Student: The target is a head-tail adaptor protein from Hyphomicrobiales, possibly just one domain: MTIGQMQELVVPEQYVAGGDDGYGNPGPGIWTGVEAWARIQPLKGSETVIAARLSGKQPVVIHLRWTPDLSDMTTAWRVRHADSGVIYDIKSVANMDEKREFLELLAERIT

The binder is a nanobody, numbered sequentially along its chain, and starts as: QVQLVESGGRLVQTGGSLRLSCAASGDTFIIELIGWFRQAPGKEREFVAAIDWNDGSTYYADSVAGRFTISRDNAKNTVALQMNSLKPEDTAIYYCAAQAQLGRHNYENYWGQGTQVTVSS

A model of the two together, with the target as the first chain:
């Protein structure tokens, strides 16, 4: 994986509950994050994955460069594609070789 | 847009063979995956077989592995499912399905109308 292959601008986002509405009411939460460059590819390989794709699901692999801002990423976060607004639900997060170079996300498009 | 039309379903006896065909039309150049699902009365739809449009890799459900063969005729934009050693539990409506890439990160799924296969004892 090289940085030159990361051609998609995305926003890994965390849900922050209880945004202030100024009236003491718990407001709806907000999704917040910082922009990052990513590579997004269809998930390939097994019969199970192929069956899921043919049935209408869009599982993907998302590669991101590791940064301190992403060190706490969990499956409760999501990834928004900046240009299209497509939202991906994160299914797993892996730190490639535990060297703080790249993150690999298994994700599924939900929008 | 892609349209899928199945053909070839009929009544056959246990142990027989049958070949289903799926004709793809429209923007067939954008197809990434194509294959077959089936649904028996009162059961959930289940995966049968698929072929990767680009590299030709094939995938089969365990229940049909070794008995069914999926293939593509590149010249005719058709996909065939050769079904051998048929059993009564293979009785179902068989659906052709495809996933196509419309843009870099935009995929759509297409379904045919289905063709009935009945395997008699």
């Amino acid at each position: 994986m090289t940085i030159g292959q990361m051609q998609e601008l995305v926003v890994p986002e965390q849900y922050v509950a209880g945004g202030d509405d100024g009236y003491g009411n718990p407001g709806p939460g907000i999704w917040t994050g910082v922009e990052a460059w990513a590579r997004i590819q269809p998930l390939k390989g097994s019969e199970t994955v192929i069956a899921a794709r043919l049935s209408g699901k869009q599982p993907v692999v998302i590669h991101l460069r590791w940064t301190p801002d992403l060190s706490d990423m969990t499956t409760a976060w999501r990834v928004r594609h900046a240009d299209s607004g497509v939202i991906y639900d994160i299914k797993s997060v892996a730190n490639m070789d535990e060297k703080r170079e790249f993150l690999e996300l298994l994700a599924e498009r939900i929008t | 847009q892609v349209q899928l039309v199945e053909s070839g379903g009929r009544l056959v006896q246990t142990g027989g063979s049958l070949r289903l065909s799926c004709a793809a039309s429209g923007d067939t150049f954008i197809i990434e995956l194509i294959g077959w699902f089936r649904q028996a009365p009162g059961k959930e739809r289940e995966f049968v077989a698929a072929i990767d449009w680009n590299d030709g890799s094939t995938y089969y459900a365990d229940s049909v592995a070794g008995r069914f063969t999926i293939s593509r005729d590149n010249a005719k934009n058709t996909v065939a499912l050769q079904m051998n050693s048929l059993k009564p539990e293979d009785t179902a409506i068989y659906y052709c399905a495809a996933q196509a890439q419309l843009g870099r990160h935009n995929y759509e799924n297409y379904w045919g109308q289905g063709t009935q296969v009945t395997v008699s004892s």

Where do they meet?

Tutor: Mainly along the target's helical stretch from Glu47 to Ser55, with neighboring loops and strand residues such as Glu8 and Pro42. Nothing here is measured in a lab: every structure and outcome is a computer prediction. Each design is compared with its parent, the best so far.

Student: In CDR2, Ala50 only grazes the target's Ile50 and Leu54. What does A50L do?

Tutor: It is predicted to bind far worse. No reliable pose emerges; perhaps leucine crowds the helix.

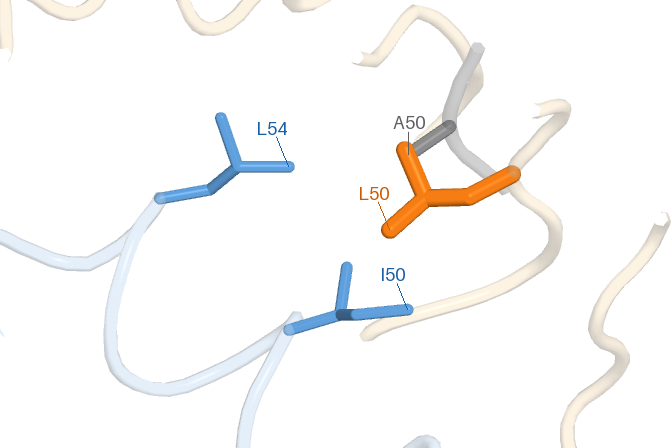
A50L beside target Ile50 and Leu54, with old side chains gray, new ones orange and target residues blue. In every panel, a dashed line is a polar contact in that particular model; some don't hold up in repeat predictions, and the text doesn't count them.

Student: And I34M with Q99K? In CDR1, Ile34 brushes target Leu54. In CDR3, Gln99 hydrogen-bonds to target Arg53 and the backbone of Arg53 and Lys57.

Tutor: Predicted affinity falls. Met34 still hardly touches, while Lys99 loses those bonds and puts positive charge near Arg53. Other CDR3 bonds disappear too. Repulsion is plausible, though neither change is isolated.

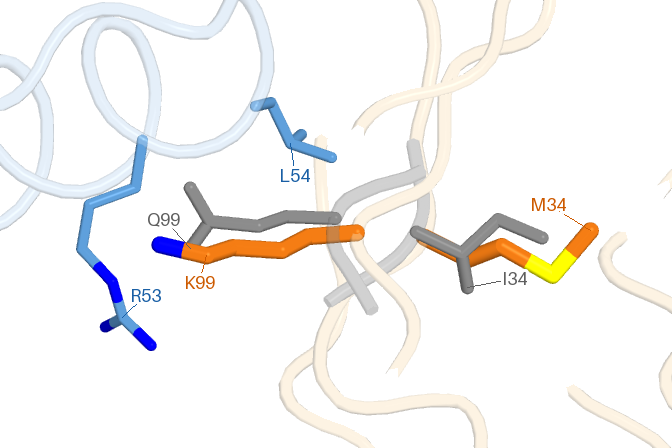
Q99K and I34M near target Arg53 and Leu54, with the old binder laid onto the new pose.

Student: What about A97Y with Y107N, both in CDR3? Ala97 grazes target Leu54; Tyr107 rests on target Pro42 and Gln58, with a backbone bond to the latter.

Tutor: Predicted affinity decreases sharply, with no dependable pose. Crowding at 97 or losing the ring at 107 could be responsible.

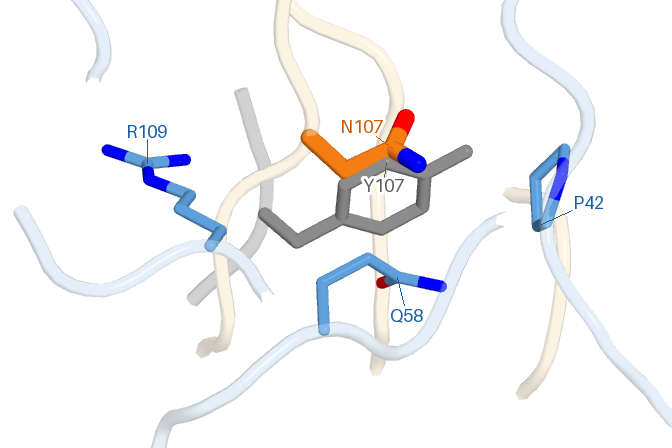
Y107N with target Pro42, Gln58 and Arg109.

Student: Glu32 in CDR1 just reaches target Arg53. How does E32Y fare?

Tutor: Predicted affinity is about unchanged, so the parent stays. Tyr32 finds no lasting contact, suggesting this position contributes little here.

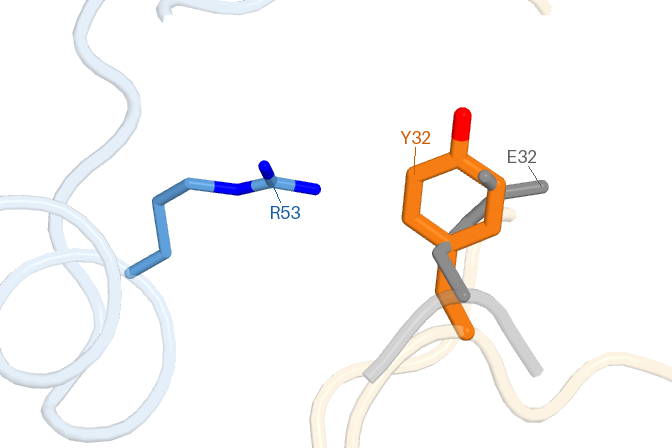
E32Y near target Arg53.

Student: His105 in CDR3 packs against and hydrogen-bonds to target Glu8, and its backbone bonds to target Arg109. What about H105T?

Tutor: It is predicted to bind better and becomes the parent. Thr105 gives up those bonds but nestles against the target's Glu8, Ile40 and His81. A compact side chain may simply fit better.

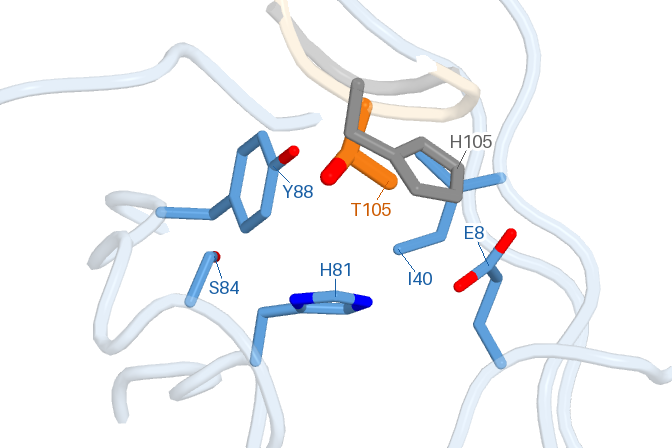
H105T among target Glu8, Ile40, His81, Ser84 and Tyr88.

Student: And I34V with Y59D? Ile34 skims target Leu54, while Tyr59 in CDR2 covers target Ser46, Glu47 and Ile50.

Tutor: The pair is predicted to weaken binding. Val34 remains marginal. Asp59 keeps only Glu47, a like charge, so lost packing and repulsion are likely causes.

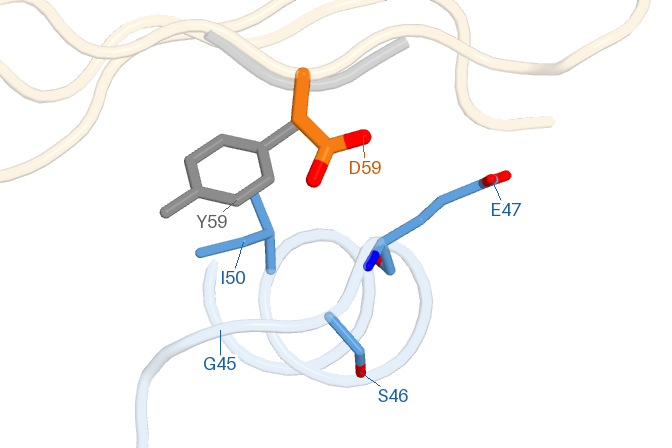
Y59D with target Gly45, Ser46, Glu47 and Ile50.

Student: In CDR1, Leu33 lies against target Ile50, Arg53 and Leu54, and Gly35 grazes Leu54. What do L33I and G35K do?

Tutor: The design is predicted to bind much worse and has no trustworthy pose. I suspect lysine, long and charged, cannot fit where glycine sits.

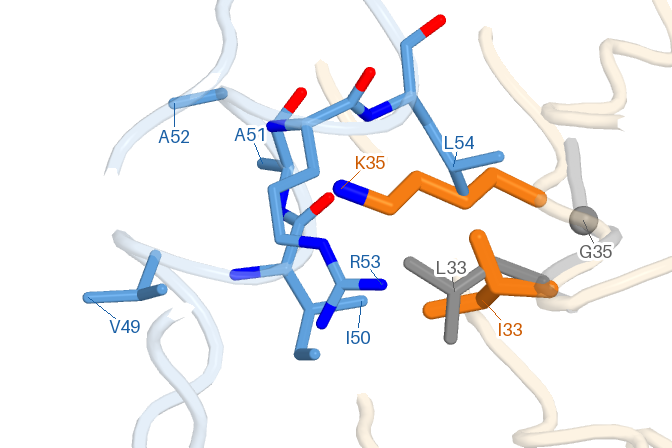
L33I and G35K laid onto the parent's pose, beside target Val49 through Leu54.

Student: How about E32D with N109V? Glu32 brushes target Arg53. In CDR3, Asn109 hydrogen-bonds to the backbone of target Arg53 and Leu54 and touches Gly56.

Tutor: Predicted affinity decreases. Asp32 stays peripheral; Val109 packs against Leu54 and Gly56, but its side chain cannot hydrogen-bond, which probably matters more.

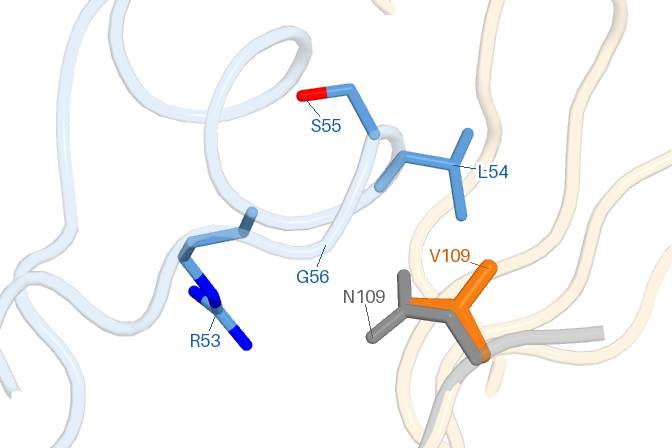
N109V beside target Arg53, Leu54, Ser55 and Gly56.

Student: Asp52 in CDR2 hardly reaches target Lys44, and Ala97 skims target Leu54. What about D52Y with A97V?

Tutor: Predicted binding holds about level, and neither is kept. Tyr52 meets target Ile50 and Val97 meets Leu54, but contacts with target Ser55 and Gly56 vanish, perhaps offsetting the gains.

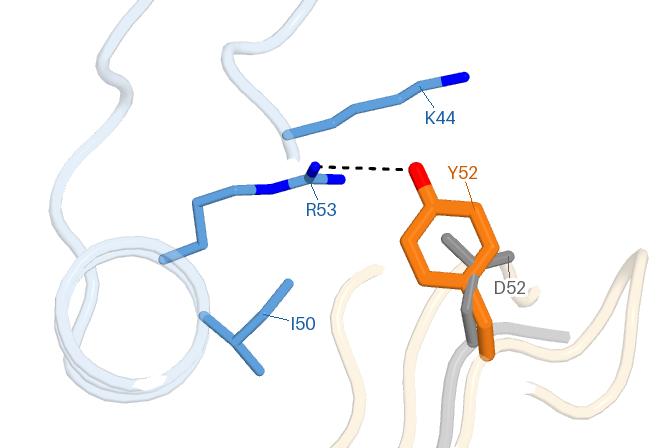
D52Y with target Lys44, Ile50 and Arg53.

Student: And Y59W with R104K? Tyr59 covers target Ser46, Glu47 and Ile50. Arg104 in CDR3 forms a salt bridge with target Glu8 and bonds to Gln7's backbone.

Tutor: Predicted affinity scarcely moves, so the parent stands. Trp59 covers target Lys44, Glu47 and Ile50 and bonds to Gly45's backbone, while Lys104 merely touches Glu8. Gains and losses may cancel.

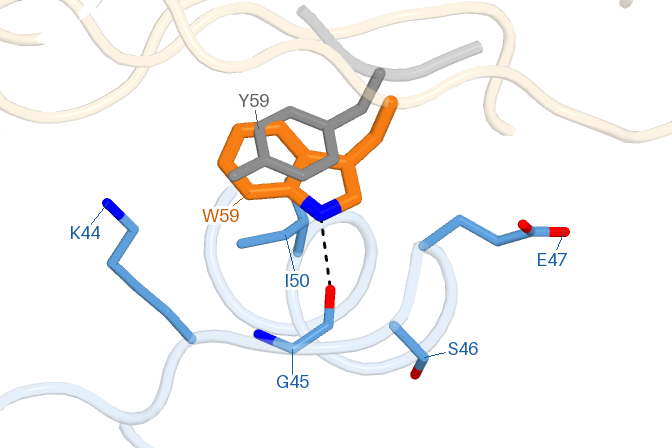
Y59W with target Lys44, Gly45, Ser46, Glu47 and Ile50.

Student: What of T105Y with Y107N? Thr105 touches target Glu8, Ile40 and His81; Tyr107 rests on target Pro42 and bonds to Gln58 through its backbone.

Tutor: They are predicted to weaken binding greatly. Tyr105 hydrogen-bonds to Glu8 and His81, but Asn107 loses Pro42 and the backbone bond, only packing against Gln58. Both designs containing Y107N fare badly, which casts suspicion on it without isolating it.

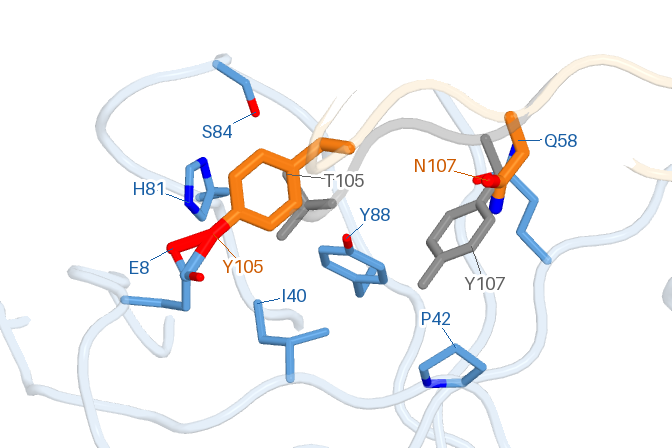
T105Y and Y107N with target Glu8, Ile40, Pro42, Gln58 and His81.

Student: And L33E with D52G? Leu33 contacts target Ile50, Arg53 and Leu54, while Asp52 grazes target Lys44.

Tutor: This is predicted to bind worse. Glu33 gains a salt bridge with Arg53 but loses Leu54, and Gly52 has no stable contact. Charge seems a poor substitute for nonpolar packing at 33.

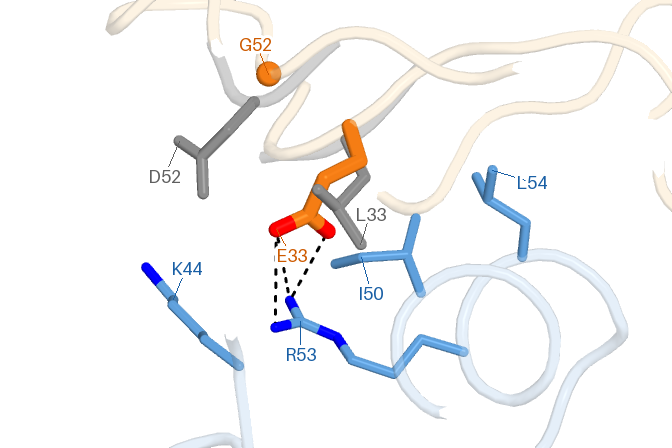
L33E and D52G with target Lys44, Ile50, Arg53 and Leu54.

Student: Gly35 brushes target Leu54, and Arg104 holds target Gln7 and Glu8. What happens with G35D and R104G?

Tutor: Predicted affinity falls steeply, leaving no credible pose. Putting charge beside Leu54 or removing the salt bridge could each explain it.

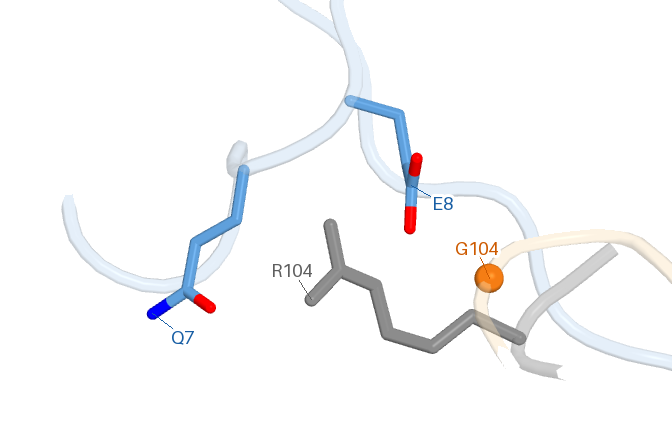
R104G near target Gln7 and Glu8.

Student: What about T105P, where threonine touches target Glu8, Ile40 and His81?

Tutor: It is predicted to bind about equally well, and threonine stays. Pro105 retains only His81, so compactness may count for more than particular contacts.

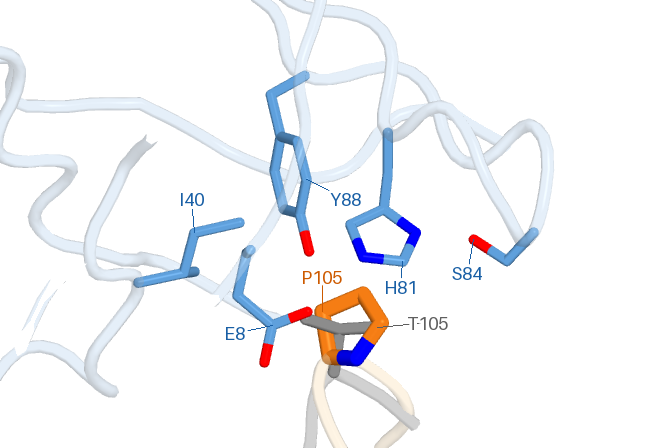
T105P among target Glu8, Ile40, His81, Ser84 and Tyr88.

Student: And Y107H, replacing the tyrosine that rests on target Pro42 and bonds to Gln58?

Tutor: Predicted affinity decreases. His107 keeps the backbone bond and packs against Gln58 but leaves Pro42. New polar contacts elsewhere do not compensate, suggesting tyrosine's larger ring matters.

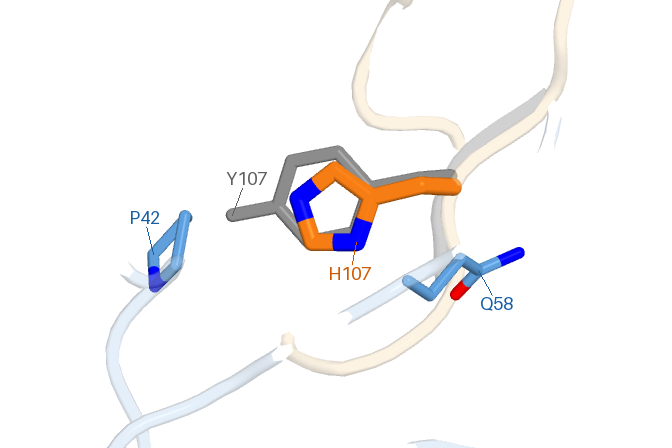
Y107H with target Pro42 and Gln58.

Student: Suppose Y107H comes with L33I, altering both the Pro42 contact and the leucine against target Ile50, Arg53 and Leu54?

Tutor: That is also predicted to weaken binding. Ile33 keeps leucine's partners and His107 again leaves Pro42, so Y107H may suffice to explain it.

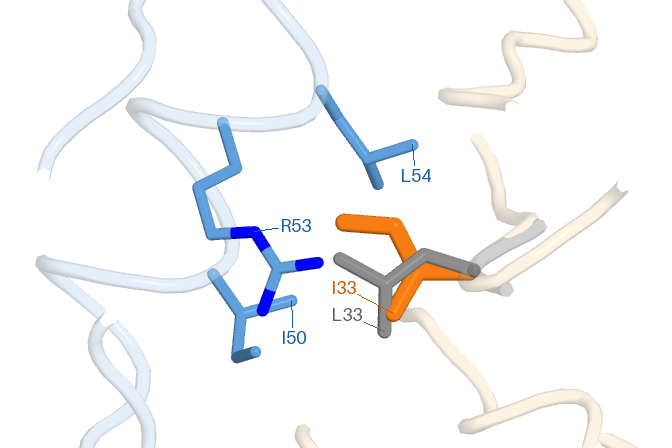
L33I with target Ile50, Arg53 and Leu54.

Student: And L33I with I34H? Leu33 sits on that same patch, and Ile34 skims target Leu54.

Tutor: Predicted affinity rises, and both are kept. Ile33 holds the same partners and His34 hardly touches. Elsewhere, binder Tyr59 bonds to target Gly45's backbone and binder Ala97 packs against Leu54. The loop may settle differently, but the contacts do not reveal which change helps.

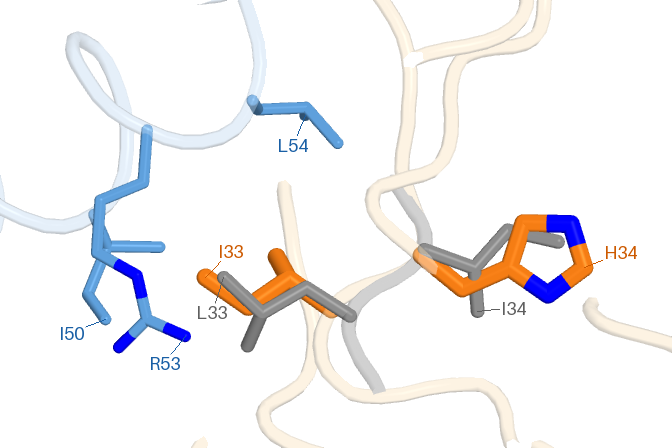
L33I and I34H with target Ile50, Arg53 and Leu54.

Student: Which design is best overall?

Tutor: That one, carrying L33I, I34H and H105T. It is predicted to bind far better than the start, with a moderately confident interface: QVQLVESGGRLVQTGGSLRLSCAASGDTFIIEIHGWFRQAPGKEREFVAAIDWNDGSTYYADSVAGRFTISRDNAKNTVALQMNSLKPEDTAIYYCAAQAQLGRTNYENYWGQGTQVTVSS

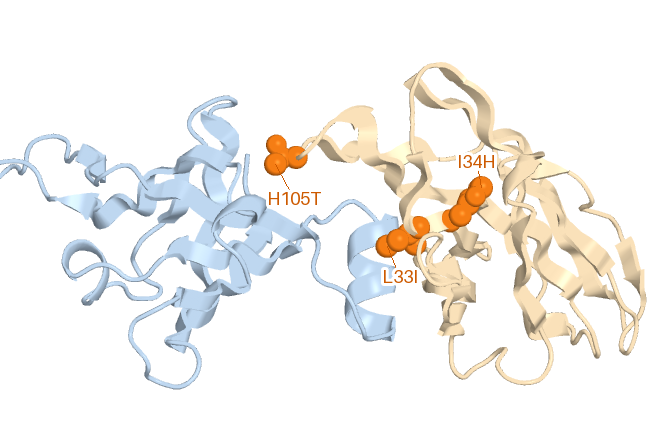
The final complex, with the target pale blue, the binder pale orange and changed side chains as orange spheres.

Student: So what does this target want?

Tutor: The predictions favor nonpolar cover for its helix, especially Ile50 and Leu54: a branched hydrophobic residue at binder position 33 and an aromatic at 59, alongside the unvaried framework residues Phe37, Phe47 and Trp111. Binder Gln99 and Asn109 supply neutral amides that bond to the target backbone around Arg53. Farther along the site, they favor Arg104 against target Glu8, a compact residue at 105, and Tyr107 on target Pro42.

They argue against leucine at binder position 50 and smaller residues at 107. Less certainly, because these changes come in pairs, avoid charge at 33 or 35, a large ring at 97, and like charges facing target Arg53 or Glu47.